The starting design was a helical minibinder of 93 residues that laid its third and fourth helices against the HPt domain of the sensor protein EvgS from Escherichia coli O157:H7.

Target sequence: DLQLMQEILMTFQHETHKDLPAAFHALEAGDNRTFHQCIHRIHGAANILNLQKLINISHQLEITPVSDDSKPEILQLLNSVKEHIAELDQEIAVFCQQNN

Starting design: MSEIEYLRELLRELEEFFEEVEEEGGDAEEIREVLRALREAVEAAVEAIENAESEEEAERAFLKARRKILRELFKYLAKNGGAGEELFRELLQ

Here is the predicted structure of the unmutated complex.
């Protein structure tokens, strides 16, 4: 069902577009609990859709405790998630155009 | 009425799935809220299908409900971890 797959991909986009900025904001605010909750949701969504690269990066974020020492690594990983989601956004847009 | 039967069967299957999730430690309050949303979607769809003025209108109501059910399941699994990933992927087929 192509229409169903489009709806699921749009739901994925909607949720990750909320979760990713929320993760950045939580990290800046020192709200580590909220940060990990946002990452957990991104990782879960990636798992459901078998998005291996996103799974790997978000898993590494989940298992890295937030501290002053780890924050540069966390920011690097978070920016990698952002870049990959942007790539997925382009792929999803192409998919939706081809099936419109 | 096979569309209504499909939705009711899907709901029963999901209720059984969430019983297992709760037994394995899932948050009872979240599970109740998801099941409430699923039941409401099925009830609304049954009413829409029964009141449809055409087969096309009935099919649109059916597909809308099925998509909403799968969207809610996706959101729950993303939030709580993917124990039900295989169930979700089966339902997409």
């Amino acid at each position: 069902d192509l229409q169903l797959m489009q709806e699921i991909l749009m739901t994925f986009q909607h949720e990750t577009h909320k979760d990713l900025p929320a993760a950045f904001h939580a990290l800046e605010a020192g709200d580590n609990r909220t940060f990990h909750q946002c990452i957990h949701r991104i990782h879960g969504a990636a798992n459901i859709l078998n998005l291996q690269k996103l799974i790997n990066i978000s898993h590494q974020l989940e298992i890295t405790p937030v501290s002053d020492d780890s924050k540069p690594e966390i920011l690097q990983l978070l920016n990698s998630v952002k870049e990959h989601i942007a790539e997925l956004d382009q792929e999803i847009a192409v998919f939706c155009q081809q099936n419109n | 009425m096979s569309e209504i039967e499909y939705l009711r069967e899907l709901l029963r299957e999901l209720e059984e799935f969430f019983e297992e999730v709760e037994e394995e430690g899932g948050d009872a309050e979240e599970i109740r809220e998801v099941l409430r949303a699923l039941r409401e979607a099925v009830e609304a769809a049954v009413e829409a299908i029964e009141n449809a003025e055409s087969e096309e209108e009935a099919e649109r109501a059916f597909l809308k409900a099925r998509r909403k059910i799968l969207r809610e399941l996706f959101k729950y699994l993303a939030k709580n971890g993917g124990a039900g990933e295989e169930l979700f992927r089966e339902l997409l087929q």

At the centre, the binder's Phe74 rested among target residues Ile8, Thr11, Phe12, Ala45, Ile48 and Leu49. The binder's Leu77 and Phe88 also met target Ile48, while its Leu70 and Leu92 covered target Leu4. Around this largely hydrophobic core, binder Arg66 and Arg71 formed salt bridges with target Asp1 and Glu7, respectively. All structures and binding effects described here were computed, and only experiments could confirm them.

The first candidate carried the swap R89W in the binder's fourth helix, where Arg89 had hydrogen-bonded to the backbone of target Asn47 and Ile48. Predicted binding was improved, and this became the parent sequence, the basis for further swaps. Trp89 kept a hydrogen bond to the Ile48 backbone and also lay against target Met5 and Leu49. The indole probably suited the site because it combines a hydrogen-bond donor with a broad nonpolar face.

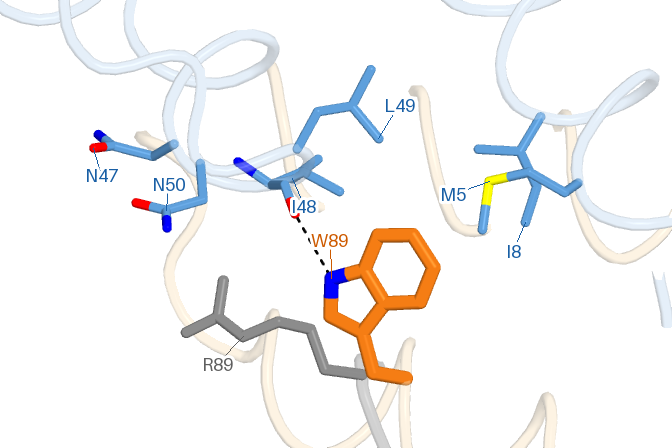
R89W is shown with the old side chain in gray, the new one in orange, and target residues including Met5, Ile48 and Leu49 in blue. These views use one predicted model apiece and draw its polar contacts as dashes; the description keeps to bonds found in a majority of the models.

In the third helix, A78Y replaced a small binder residue that touched target Ala45. Predicted binding was essentially unchanged, and the parent sequence was retained. Tyr78 reached beyond Ala45 to target Arg41 and hydrogen-bonded to target Asp19 and the backbone of Glu15 and Thr16. However, binder Phe74 lost contact with Ala45, so the gains may have been offset by disturbed packing nearby.

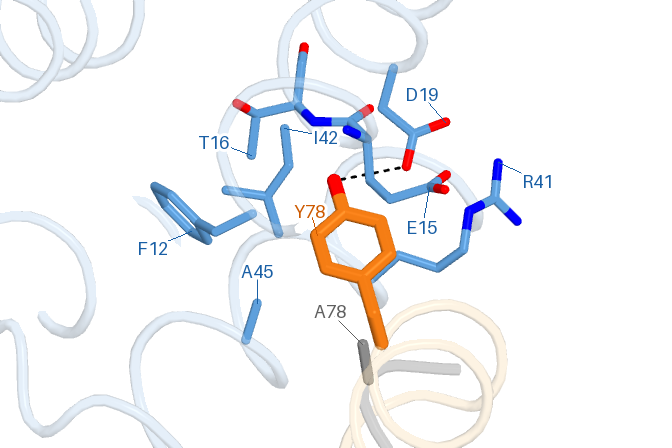
A78Y is shown with target Glu15, Thr16, Asp19, Arg41 and Ala45.

The swap G81Q added a side chain to a binder loop glycine whose backbone hydrogen-bonded to target His40 and Asn47. The predicted effect was neutral, and glycine stayed. Gln81 formed hydrogen bonds with target His40 and His43 and touched Gly44, while binder Leu77 came away from target Ile48. Hydrogen bonds at an interface edge compete with water, which may explain the lack of gain.

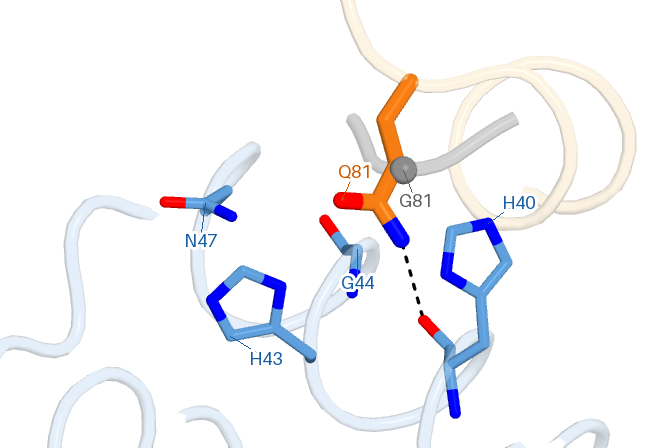
G81Q is shown beside target His40, His43, Gly44 and Asn47.

Binder Glu85, which leaned on target Ile48 from the fourth helix, was changed by E85H. Predicted binding stayed about level, and the swap was dropped. His85 touched the same isoleucine and found no polar partner, suggesting that removing the negative charge was not enough to matter.

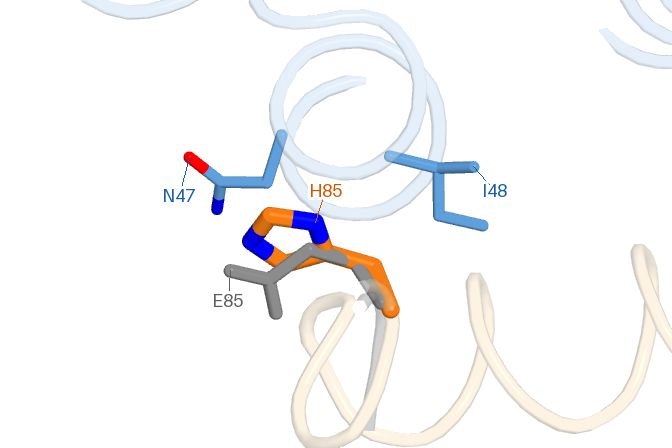
E85H is shown next to target Asn47 and Ile48.

The next candidate combined K75L/K79D/E85K. In the parent sequence, Lys75 lay against target Glu15, the backbone of Lys79 hydrogen-bonded to target His40, and Glu85 touched target Ile48. Together the swaps were predicted to stabilize the complex greatly, and all three were carried forward.

Leu75 now spanned target Thr11 and Glu15, and Asp79 formed a salt bridge with target Arg41. Lys85 remained on Ile48 while hydrogen-bonding to target Asn50 and to both the side chain and backbone of Asn47. Each change made chemical sense: leucine extended the nonpolar surface, aspartate complemented a positive charge, and lysine brought a donor within reach of the asparagines. Because they arrived together, none could be given the credit alone.

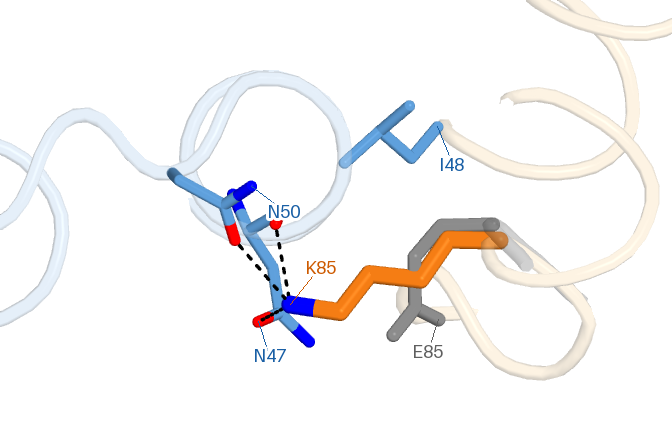
E85K is shown with target Asn47, Ile48 and Asn50.

Another combination, R66K/A78E/D79W, altered the third helix. Binder Arg66 had paired with target Asp1 and touched Leu4, binder Ala78 had met target Ala45, and binder Asp79 had paired with target Arg41. The predicted effect was strongly negative, and the candidate was set aside. Lys66 and Trp79 still touched Leu4 and Arg41, respectively, but both salt bridges were gone, and Glu78 sat close to the target's acidic Glu15 and Asp19. Charge repulsion and the lost pairing with Arg41 were plausible causes, though their shares could not be separated.

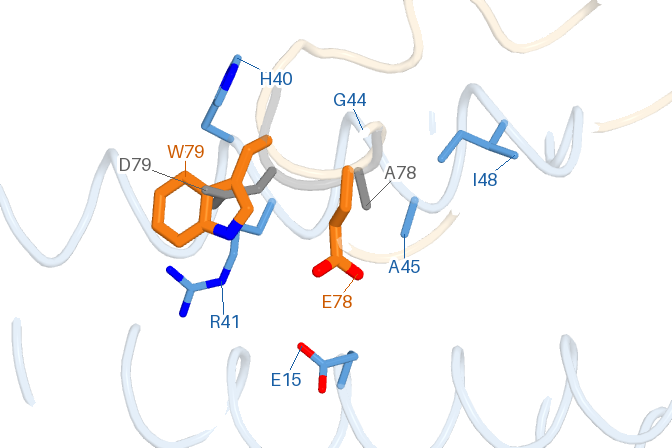
A78E/D79W is shown with target Glu15, His40, Arg41 and Ala45.

With R71V, a short branched side chain replaced the binder arginine that paired with target Glu7 and touched Thr11. Predicted binding showed no real change, so the parent sequence stood. Val71 made contact with both target residues, and binder Arg67 took up a salt bridge with Glu7. That neighbour may have compensated for the missing charge.

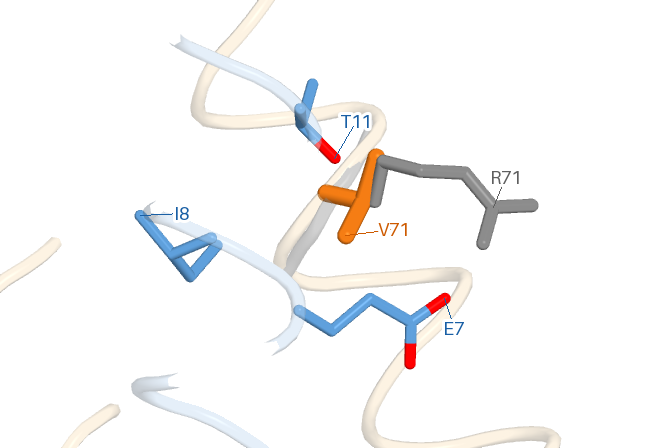
R71V is shown against target Glu7, Ile8 and Thr11.

The candidate L77I/A78Y/K85D changed binder Leu77 and Ala78, which rested on target Ile48 and Ala45, along with Lys85, the partner of target Asn47 and Asn50. It was predicted to destabilize the complex severely and was not kept. Ile77 and Asp85 both touched Ile48, and Tyr78 again reached target Thr16 and Asp19, but the lysine's hydrogen bonds had vanished. Since A78Y alone had been neutral in an earlier parent sequence, suspicion fell on the short, acidic Asp85, although the altered branching at position 77 or the combination itself could also have been responsible.

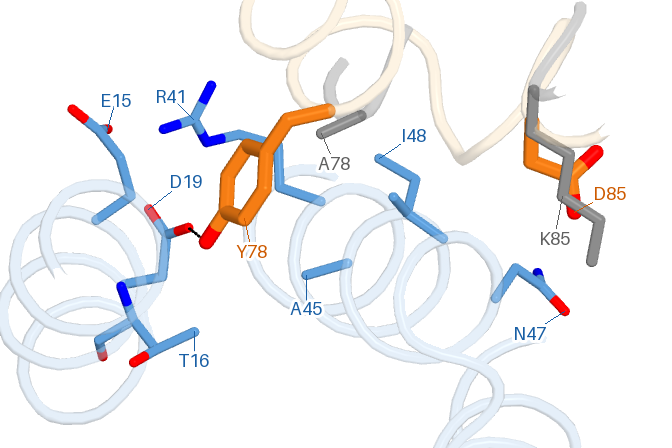
A78Y/K85D is shown with target Thr16, Asp19, Ala45, Asn47 and Ile48.

The swap R66W placed an aromatic ring where binder Arg66 had formed a salt bridge with target Asp1 and touched Leu4. Predicted binding was sharply reduced, and arginine stayed. Trp66 lay against both target residues, while binder Arg67 paired with target Asp1 and Glu7 and binder Arg71 lost its contacts with Glu7 and Thr11. The bulky, rigid ring may have fitted poorly at this edge and unsettled the neighbouring side chains.

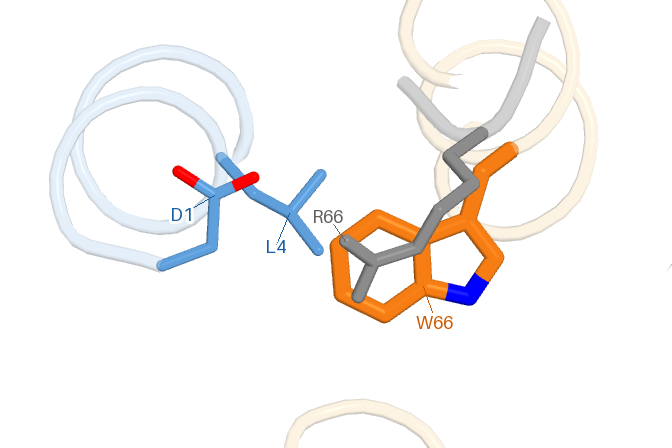
R66W is shown beside target Asp1 and Leu4.

Binder Arg71, with its salt bridge to target Glu7 and its contact with Thr11, was next replaced through R71H. The predicted effect was negative, leaving the parent sequence in place. His71 hydrogen-bonded to Thr11 but no longer reached Glu7, and binder Leu75 lost its own contact with Thr11. Valine had given up the same salt bridge without penalty, so the difference may have been that histidine disturbed local packing and no neighbour formed a replacement bridge.

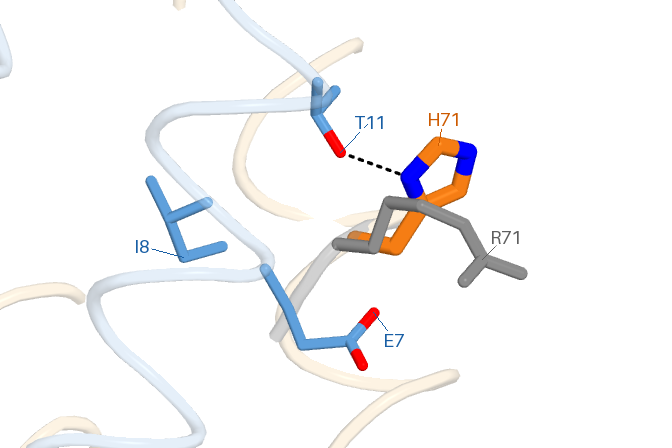
R71H is shown with target Glu7, Ile8 and Thr11.

The swap W89R restored the starting residue where binder Trp89 covered target Met5 and Leu49 and bonded to the Ile48 backbone. This was predicted to destabilize the complex, and tryptophan was retained. Arg89 hydrogen-bonded to the backbone of target Asn47 and Ile48 but gave up the nonpolar contacts, and binder Lys85 lost its bond to the Asn47 backbone. Both directions of the exchange thus pointed to the value of hydrophobic packing here.

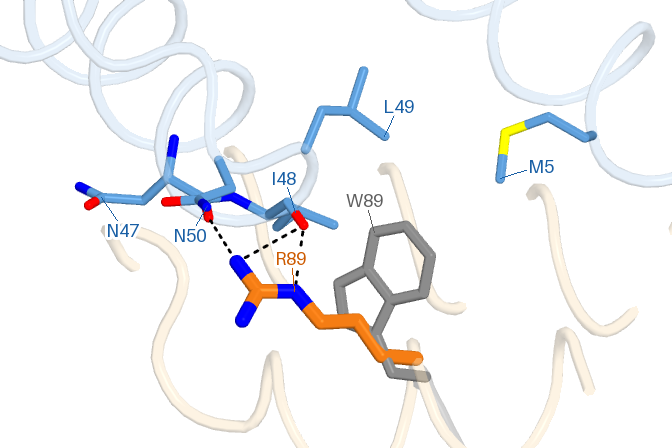
W89R is shown among target Met5, Asn47, Ile48, Leu49 and Asn50.

In R66N, a small neutral amide replaced the binder arginine that paired with target Asp1 and lay on Leu4. Predicted binding was about the same, and the swap was not adopted. Asn66 only grazed Leu4, while binder Leu70 gained contact with target Ile8 and binder Leu92 formed a backbone-to-backbone hydrogen bond with Asp1. The salt bridge at position 66 therefore seemed dispensable, which supported bulk as the explanation for the tryptophan result.

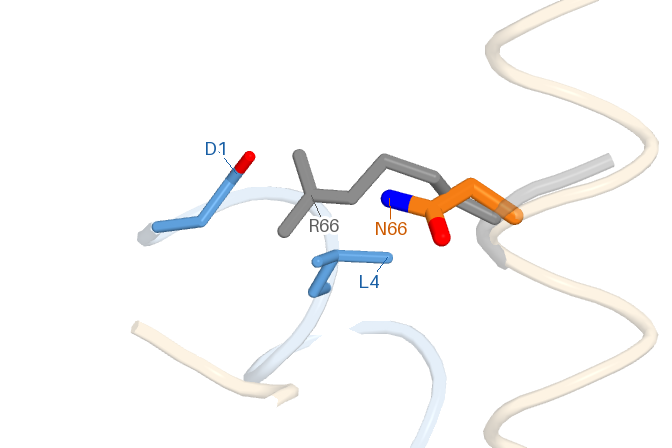
R66N is shown near target Asp1 and Leu4.

One position along, R67H changed a binder arginine that rested on target Leu4 and Glu7. The predicted effect was slightly positive, and the candidate became the parent sequence. His67 kept those contacts, added one with target Gln3, and hydrogen-bonded to target Asp1 and Glu7. The compact ring may have presented its polar atoms more effectively than the flexible arginine, though so small a gain warranted caution.

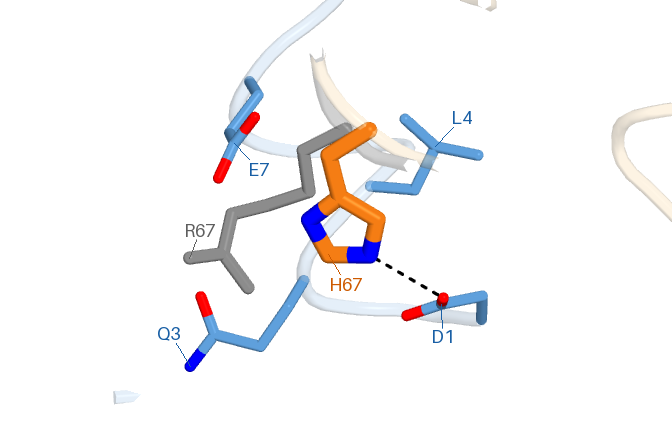
R67H is shown with target Asp1, Gln3, Leu4 and Glu7.

The swap V42A trimmed a valine in the binder's second helix that had no lasting contact with the target. It left predicted binding effectively unchanged, and valine was kept. Ala42 likewise stayed clear of the target, which probably explained the result, although binder Leu92 picked up a contact with target Met5.

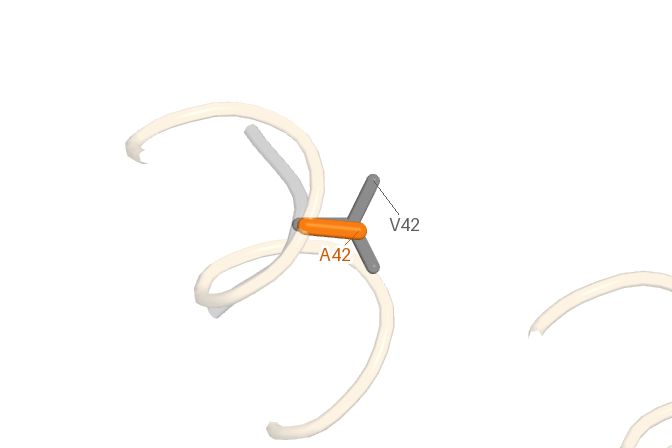
V42A is shown with no target residue close enough to be drawn.

The best design overall was the R67H candidate, which carried R67H/K75L/K79D/E85K/R89W relative to the start. Its predicted binding was greatly improved over the starting design, and its interface was modelled with confidence.

Final design: MSEIEYLRELLRELEEFFEEVEEEGGDAEEIREVLRALREAVEAAVEAIENAESEEEAERAFLKARHKILRELFLYLADNGGAGKELFWELLQ

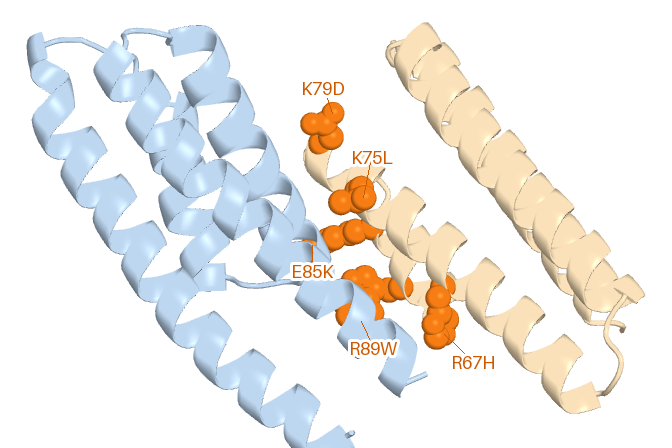
The final complex is shown with the target in pale blue, the binder in pale orange, and the side chains that differ from the start as orange spheres.

Taken together, the predictions favored a binder with a hydrophobic core and a well-matched polar rim. In the models, binder Phe74, supported by Leu70, Leu77, Phe88 and Leu92, covered the target surface around Leu4, Ile8 and Ile48, although none of these binder residues was varied alone. The clearest single preference was for tryptophan at position 89, against target Met5 and Leu49. The largest predicted gain came from a set comprising leucine at 75, aspartate at 79 facing target Arg41, and lysine at 85 reaching target Asn47 and Asn50. Histidine at 67, between target Asp1 and Glu7, added a little.

The predictions disfavored tryptophan at binder position 66, histidine at 71 and arginine at 89, while tolerating asparagine at 66 and valine at 71. On the weaker evidence of combined swaps, they also argued against an acidic residue at 78 near target Glu15 and Asp19, and against giving up the polar pairings at 79 and 85. Extra hydrogen bonds from positions 78 and 81 brought no predicted benefit on their own.